# Fitting a helical minibinder to ribosomal protein uL22

The site on bacterial large ribosomal subunit protein uL22 posed a mixed chemical problem. Aliphatic and aromatic side chains lay among acidic ones, across helices and loops, so a binder had to cover nonpolar surface while accommodating charges that are costly to remove from water. The starting binder was a 68-residue miniprotein that met this surface with two helices.

All structures and outcomes here were computed, and they remain plausible predictions untested by experiment.

Target sequence: MSQFNAYHKNARISAQKVRLVADLVRGMFADEALDTLKYQPQRGARMLEKVIKSAVGNAQDPDQNSGRSHRIEELVITDVRVDGGPMFKRIQPRARGMAFMIKKRSSHIRVGLTHIENV

Starting binder sequence: SDDEKIEKLVEKFREAMDVAFELVVESEMQRTGDPESAKKVGERFKARADKRLARYRERARAGFAARQ

The predicted pose of the binder on its target:
Amino acid sequence: MSQFNAYHKNARISAQKVRLVADLVRGMFADEALDTLKYQPQRGARMLEKVIKSAVGNAQDPDQNSGRSHRIEELVITDVRVDGGPMFKRIQPRARGMAFMIKKRSSHIRVGLTHIENV
Amino acid sequence: SDDEKIEKLVEKFREAMDVAFELVVESEMQRTGDPESAKKVGERFKARADKRLARYRERARAGFAARQ
């Protein structure tokens, strides 16, 4: 069970695309994961970066940790979950006044960190 | 045991670095269309690999050593 969590609901990206980079960083120290993601241009990498940073912020917030601020170098990504979110429908105009429906997928991204001493 | 957990973390990190190498090269190729640029980015990534792995092992070891 992860100690520090963050969640991004309704990310405008398919779960499949996020899972590619999520699988990459699972099990890494958080700072190594952010360094690795920095060189990945995929939109999923940017979104995952934000969620990881949010989870680190929670681990470093002394108000939530009885005055303790955990160092990023000691946090391991122990949980990365990507679930399918709502599908959005959009009308796309076409030539000759014709239109058709486009389906846009979304996802929910969860990151959990655990201090290495508790892994 | 702690040694088994450390080796499991290290092996997971090694596997992730191998995948990250492939993604870095593929991503640069998609961004630039230039195989030489993609090759150079991959070479830089690989040159760091052994140092990152050794650092990771030491950090995992230190973290478990602090446990009760």
């Amino acid at each position: 069970m992860s100690q520090f969590n963050a969640y991004h609901k309704n990310a405008r990206i398919s779960a499949q695309k996020v899972r590619l980079v999520a699988d990459l960083v699972r099990g890494m120290f958080a700072d190594e994961a952010l360094d690795t993601l920095k060189y990945q241009p995929q939109r999923g990498a940017r979104m995952l970066e934000k969620v990881i940073k949010s989870a680190v912020g929670n681990a470093q917030d002394p108000d939530q940790n009885s005055g303790r601020s955990h160092r990023i170098e000691e946090l391991v990504i122990t949980d990365v979950r990507v679930d399918g979110g709502p599908m959005f429908k959009r009308i796309q105009p076409r030539a000759r006044g014709m239109a058709f429906m486009i389906k846009k997928r979304s996802s929910h991204i969860r990151v959990g960190l655990t201090h290495i001493e508790n892994v | 045991s702690d040694d088994e957990k450390i080796e499991k973390l290290v092996e997971k990190f090694r596997e992730a670095m191998d995948v990250a190498f492939e993604l870095v090269v593929e991503s640069e190729m998609q961004r630039t269309g230039d195989p030489e640029s993609a090759k150079k980015v991959g070479e830089r990534f690989k040159a760091r690999a052994d140092k990152r792995l050794a650092r990771y092992r030491e950090r995992a070891r230190a973290g478990f050593a602090a446990r009760q």

Each variant was made from, and compared with, the best design up to that point, called the parent. All mutations were in the binder.

## 1. A60->L

A60->L, in helix 2, was predicted to strengthen binding. Alanine had only grazed target F29 and I116, whereas leucine rested against the F29 ring. The longer nonpolar side chain probably covered this aromatic surface better, although binder R59 lost its packing against target E73. The mutation was carried forward.

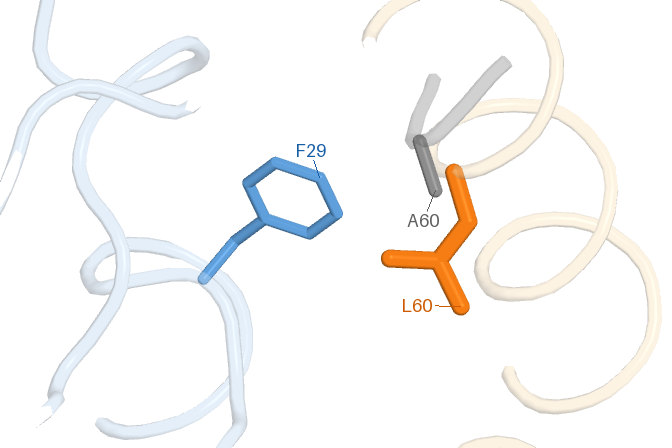
A60->L beside target F29, with the old side chain in gray, the new one in orange and target residues in blue. Throughout, dashed lines are the polar contacts of just the one model drawn; some don't hold up in repeat predictions, and the text doesn't count them.

## 2. R59->E

The modelled interface deteriorated sharply with R59->E. This helix 2 arginine had lain against target F29, formed salt bridges with target D31 and E32, and hydrogen-bonded to the backbone of target E73. The variant could not be placed reliably. Glutamate would bring a negative charge to an acidic patch, plausibly turning attraction into repulsion. The parent was kept.

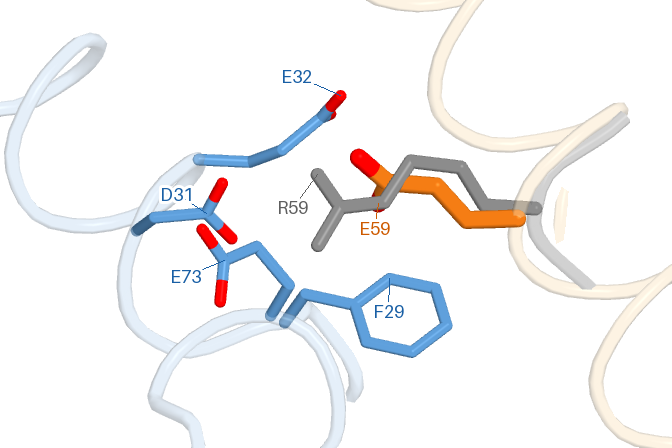
R59->E near target F29, D31, E32 and E73, with the variant overlaid on the parent's pose.

## 3. R48->F

R48->F, in helix 2, was computed to be highly favorable. Arginine had formed a salt bridge with target D35 and both touched and hydrogen-bonded to target Y39. Phenylalanine instead lay across target D35, T36 and Y39, suggesting that a flat nonpolar ring suited this surface better than a flexible charge.

Elsewhere, binder V24 reached target Y39 and the backbone of binder A20 gained a hydrogen bond to target Q40, while binder R52 lost hydrogen bonds to target T36 and the E32 backbone. This variant became the parent.

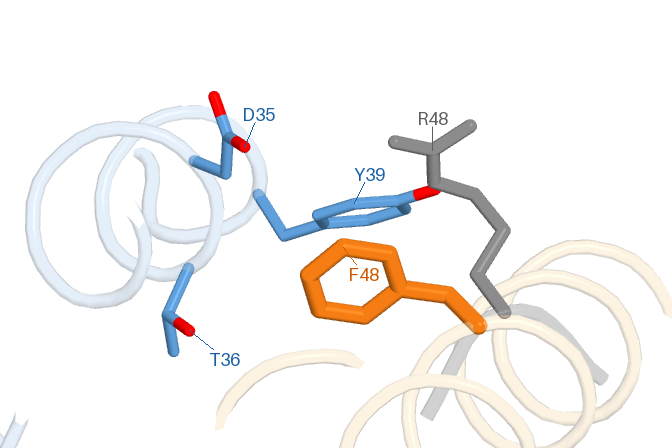
R48->F with target D35, T36 and Y39.

## 4. F13->D + V24->L + Y56->I

F13->D + V24->L + Y56->I was expected to hurt substantially and was dropped. In helix 1, aspartate nearly lost the contact F13 had made with target M28, while leucine kept that of V24 with target Y39. In helix 2, isoleucine still met target F29 but lacked tyrosine's hydrogen bond to the target G27 backbone. Either loss could have mattered.

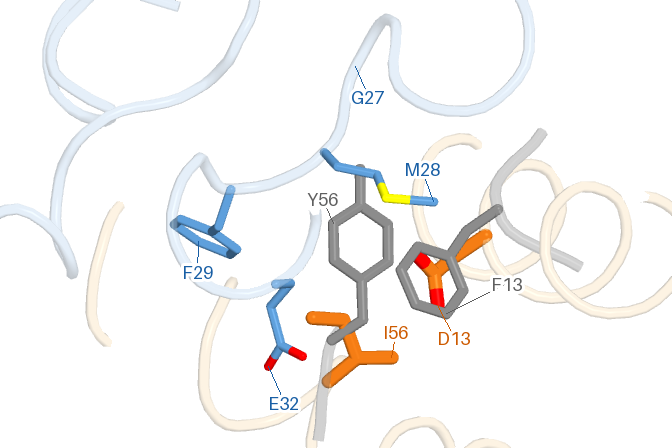
Y56->I and F13->D with target G27, M28, F29 and E32.

## 5. Y56->S

On its own, Y56->S was predicted to weaken binding greatly, and the parent stood. No dependable bound arrangement emerged. Serine retains a hydroxyl, but it was probably too short to replace a tyrosine that both leaned on target F29 and reached the backbone of target G27.

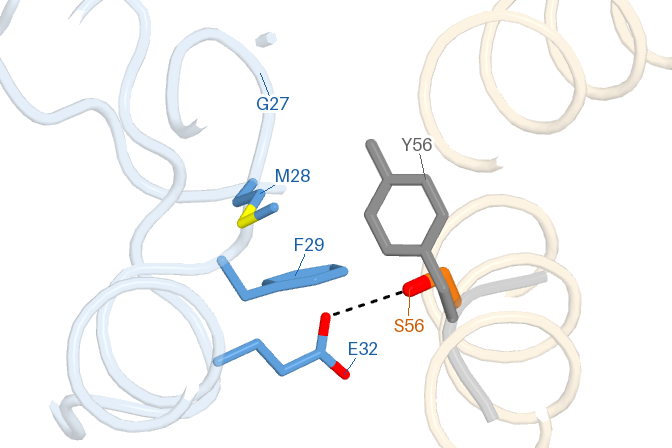
Y56->S with target G27, M28, F29 and E32.

## 6. R44->E

R44->E left predicted binding essentially unchanged and was not adopted. The helix 2 arginine had only brushed target Y39, and glutamate made no persistent contact. This position appeared peripheral enough to tolerate a charge reversal.

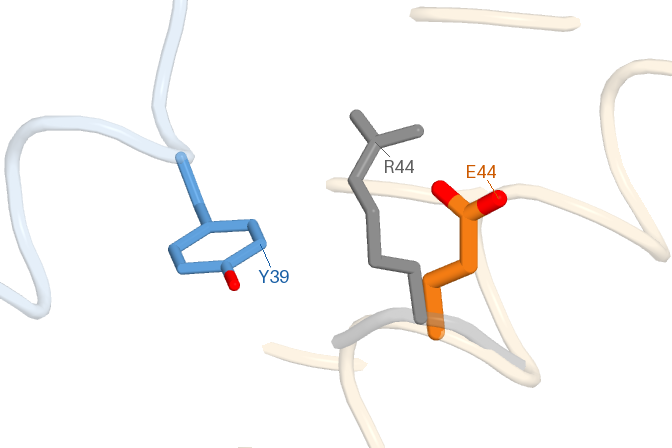
R44->E beside target Y39.

## 7. A20->R + F48->E + R59->N

A20->R + F48->E + R59->N was computed to be strongly unfavorable, and the binder adopted a different pose. In helix 1, A20 had sat against target L24, but arginine lay by target F29, E73 and I116 and paired with target D31. Binder E48 lost the ring's contacts, and binder N59 met target T36 in place of the acidic patch. The rearrangement obscured each mutation's share, and none was kept.

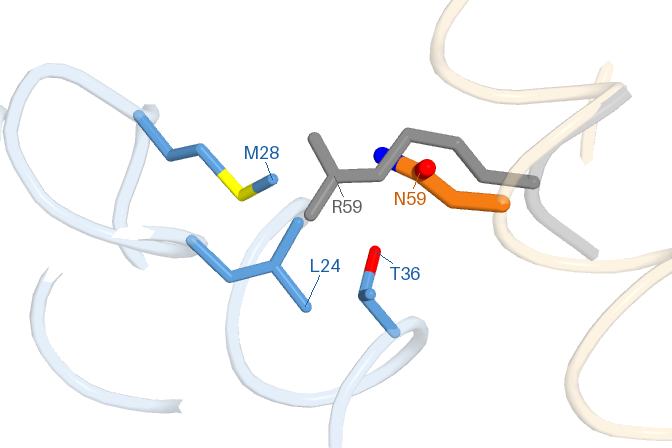
R59->N near target L24, M28 and T36, with the parent overlaid on the variant's pose.

## 8. F48->Y + Y56->F + F64->M

With F48->Y + Y56->F + F64->M, all in helix 2, the modelled interface deteriorated severely. The binder's placement was uncertain, leaving its new contacts unknown. The mutations added a hydroxyl to the ring facing target D35, T36 and Y39, removed one at target G27, and replaced the ring against target I116 and V119. Each looked conservative, and the cost could not be assigned among them. The parent was retained.

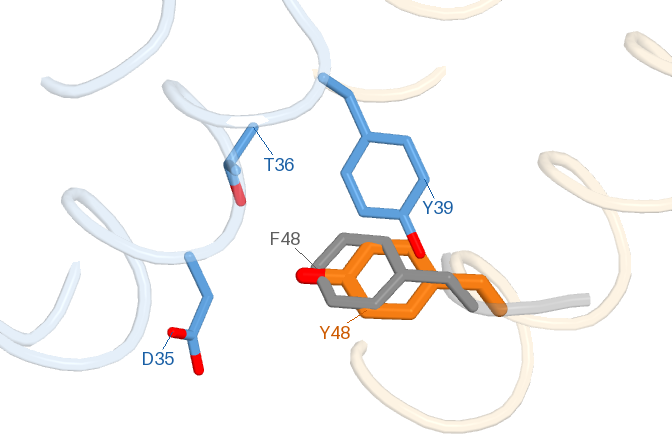
F48->Y with target D35, T36 and Y39.

## 9. K12->Q + G63->Q + R67->F

K12->Q + G63->Q + R67->F was expected to hurt badly and was set aside. In the parent, K12 of helix 1 and R67 of helix 2 had hydrogen-bonded to the target backbone at D23 and V119, respectively, while G63 skimmed target I116. Lost hydrogen bonds or crowding might have contributed, but the variant gave no trustworthy pose in which to check.

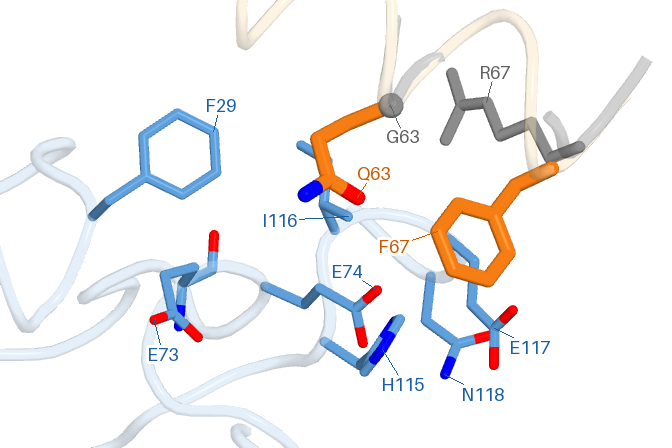
R67->F and G63->Q near target H115, I116, E117 and N118, with the variant overlaid on the parent's pose.

## 10. V24->A + R52->S + Y56->S

V24->A + R52->S + Y56->S was predicted to weaken binding markedly. Alanine scarcely reached target Y39. In helix 2, S52 replaced salt bridges to target E32 and D35 with a hydrogen bond to E32, and S56 touched target F29 without bonding to the G27 backbone. Since Y56->S had been damaging alone, it may have sufficed here. The parent stayed.

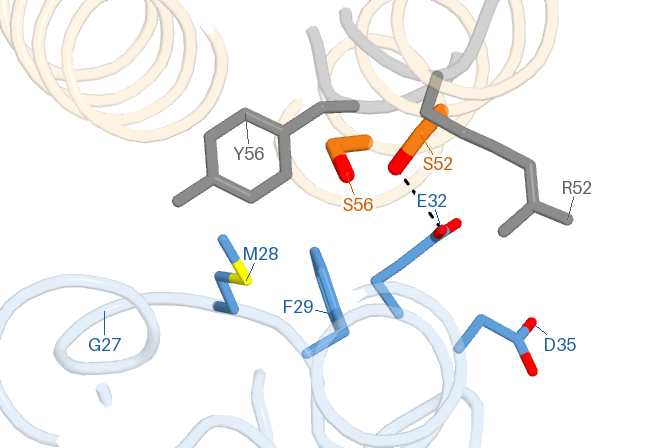
R52->S and Y56->S with target G27, M28, F29, E32 and D35.

## 11. R52->S

R52->S alone was computed to be roughly neutral and was not carried forward. Serine gave up the salt bridges to target E32 and D35 and hardly reached E32, against which binder R59 now settled. Those bridges apparently added little net benefit, perhaps because pairing charges also costs them hydration. This pointed to the other mutations as the likelier trouble in variant 10.

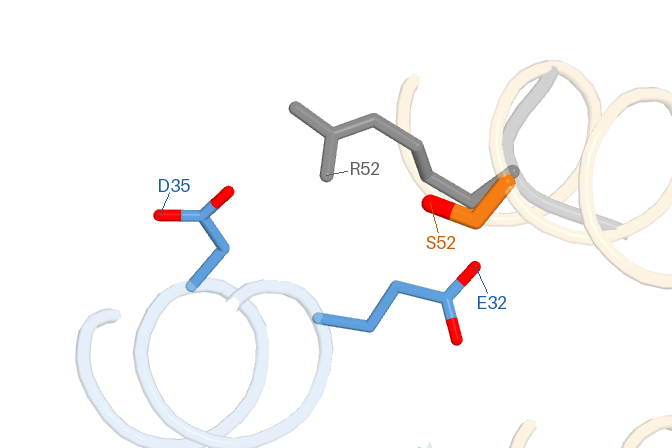
R52->S with target E32 and D35.

## 12. A66->K

A66->K, near the end of helix 2, was expected neither to help nor to hurt appreciably. Alanine had made no lasting contact, whereas lysine formed a salt bridge with target E74 and lay along target E117. The cost of ordering a flexible side chain may have offset these gains. The parent was unchanged.

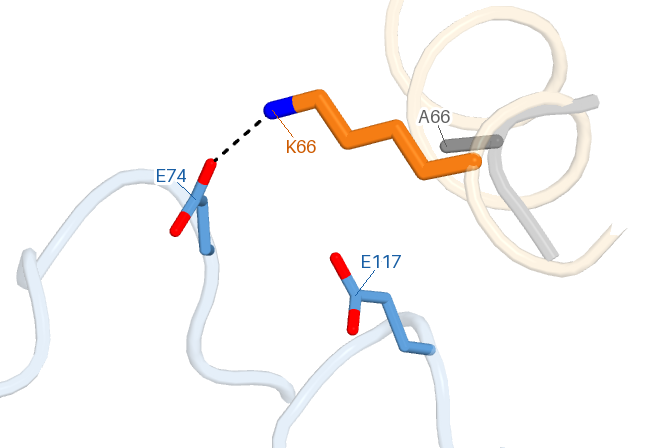
A66->K with target E74 and E117.

## 13. R52->D

R52->D was predicted to weaken binding by a wide margin and was discarded. Aspartate sat against target E32, putting like charges together where arginine had formed salt bridges. Because serine had been tolerated here, repulsion was a better explanation than the loss of arginine.

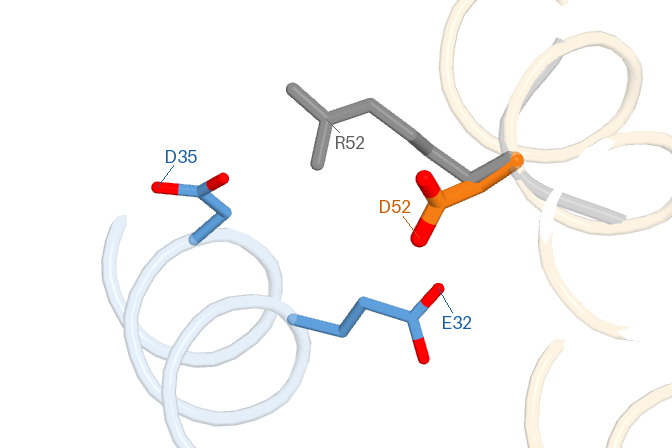
R52->D with target E32 and D35.

## 14. G63->F

The modelled interface deteriorated with G63->F. Where glycine had just reached target I116, the ring met target H115, I116 and E117. Across in helix 1, however, K5 and K12 lost hydrogen bonds to the target backbone at V119 and D23, and A16 parted from target L24. The added bulk may have shifted the binder, trading distant contacts for local ones. Glycine was retained.

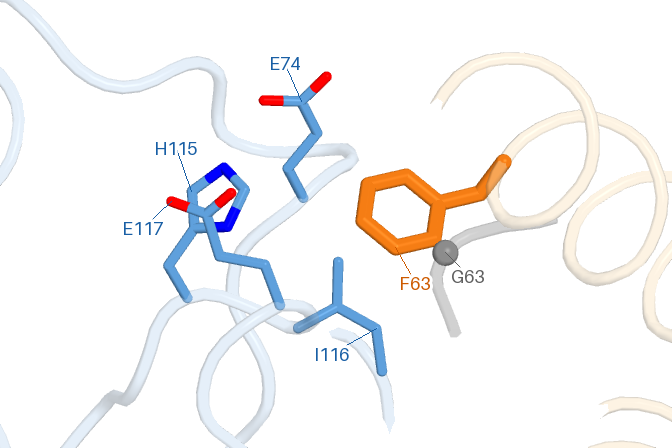
G63->F with target E74, H115, I116 and E117.

## 15. R59->N

R59->N was computed to be very unfavorable, so the parent remained. As with glutamate, no reliable pose was found. Asparagine is neutral, so repulsion could not explain both results. The position seemed to need arginine's positive charge, its reach, or both, to engage target D31, E32 and the E73 backbone.

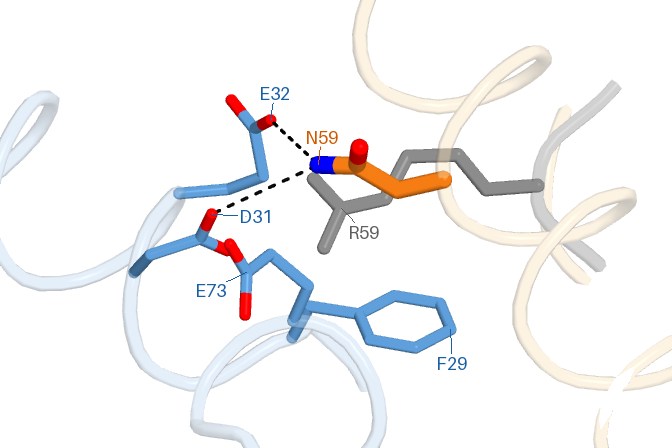
R59->N with target F29, D31, E32 and E73.

## 16. F45->Y + F48->Y + L60->M

F45->Y + F48->Y + L60->M, all in helix 2, was expected to hurt considerably and was not kept. Both phenylalanines had touched target Y39, but neither tyrosine held a stable target contact. Methionine kept target F29 and added V76 and I116, while binder K5, K12 and M17 lost contacts. F48->Y had also appeared in variant 8, hinting that a hydroxyl was unwelcome there, though it was never tested alone.

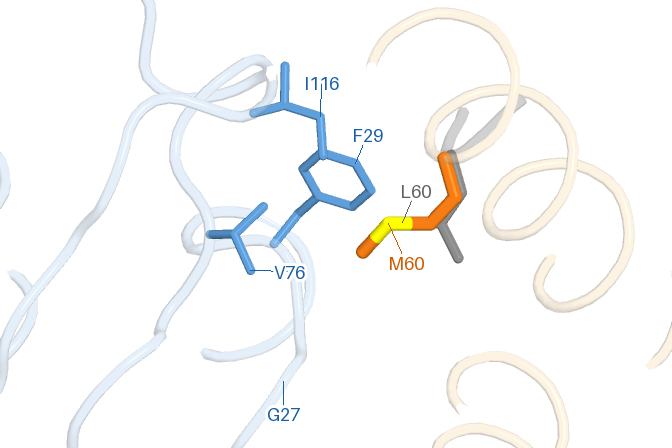
L60->M with target G27, F29, V76 and I116.

## 17. K12->F

Predicted binding weakened with K12->F. The helix 1 lysine had donated a hydrogen bond to the backbone of target D23. A phenyl ring cannot do that, and it found no consistent contact in exchange, which likely explained the decline. Lysine stayed.

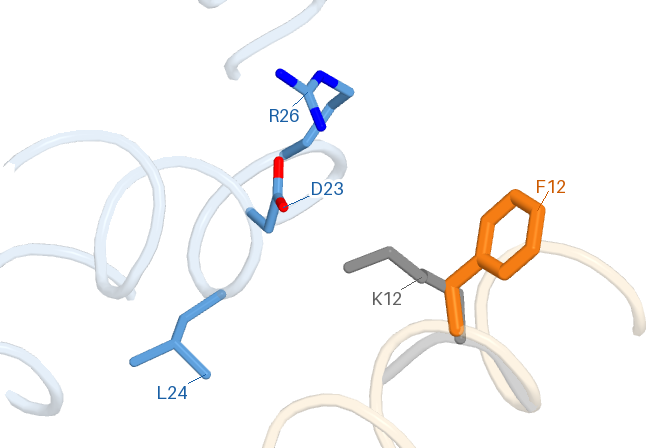
K12->F with target D23, L24 and R26.

## 18. R44->N + F45->I + F64->L

R44->N + F45->I + F64->L made the modelled interface deteriorate steeply and was rejected. The variant's position on the target was unresolved. Since position 44 had tolerated glutamate, suspicion fell on the lost helix 2 rings, F45 against target Y39 and F64 against target I116 and V119, but neither was isolated.

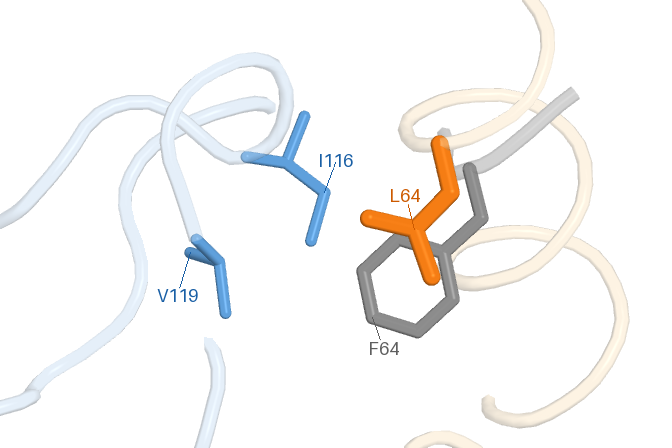
F64->L with target I116 and V119.

## 19. L9->M + A20->F + A66->K

L9->M + A20->F + A66->K was predicted to strengthen binding, and all three mutations were kept. In helix 1, A20 had rested on target L24. Phenylalanine extended across target V21, L24, V25, T36, L37 and Q40 while preserving its backbone hydrogen bond to Q40. Binder M9 settled against target G27, which leucine had only grazed, and binder K66 again paired with target E74. Binder K5 and F45 gained packing with target V119 and T36, respectively, while binder V24 left target Y39.

Filling the largely nonpolar hollow around position 20 was a plausible source of the gain, especially as A66->K had been neutral alone, but its effect could not be separated from that of L9->M.

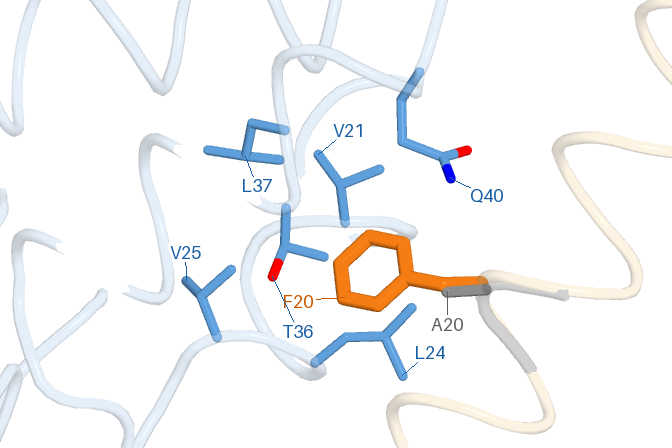
A20->F with target V21, L24, V25, T36, L37 and Q40.

## The resulting design

The best design carried L9->M + A20->F + R48->F + A60->L + A66->K. Its interface was modelled with confidence, and it was predicted to bind far better than the starting binder.

Final binder sequence: SDDEKIEKMVEKFREAMDVFFELVVESEMQRTGDPESAKKVGERFKAFADKRLARYRERLRAGFAKRQ

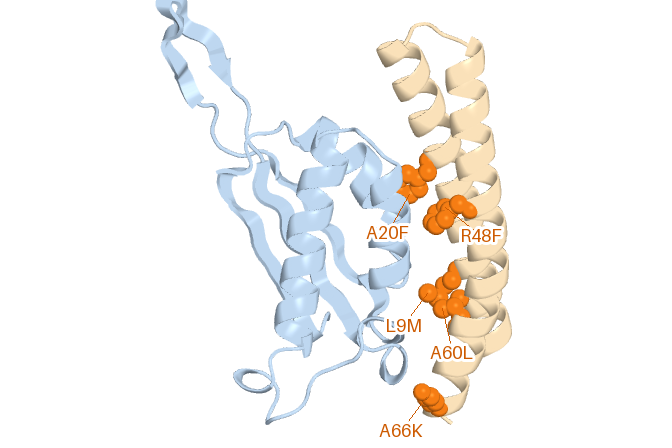
The whole final complex, with the target in pale blue, the binder in pale orange and side chains that differ from the start as orange spheres.

## What this target wants from a binder

The predictions favored nonpolar coverage combined with a few well-placed polar groups. The clearest support was for phenylalanine at binder position 48, over target D35, T36 and Y39, and for three binder residues around target F29. These were leucine at 60, tyrosine at 56 reaching the target G27 backbone, and arginine at 59 pairing with target D31 and E32. At binder position 12, lysine's hydrogen bond to the target backbone was preferred to an aromatic ring.

Combined mutations gave more tentative support to phenylalanine at binder position 20, in the hollow around target L24, and to retaining it at 45 and 64. Binder positions 44 and 66 tolerated the single changes tried, and 52 could give up its salt bridges.

The predictions disfavored acidic residues at binder positions 52 and 59, short replacements at 56 and 59, a bulky ring at 63 and, less certainly, tyrosine at 48. Added contacts alone did not ensure a predicted gain, particularly when they came at the expense of contacts on the other helix.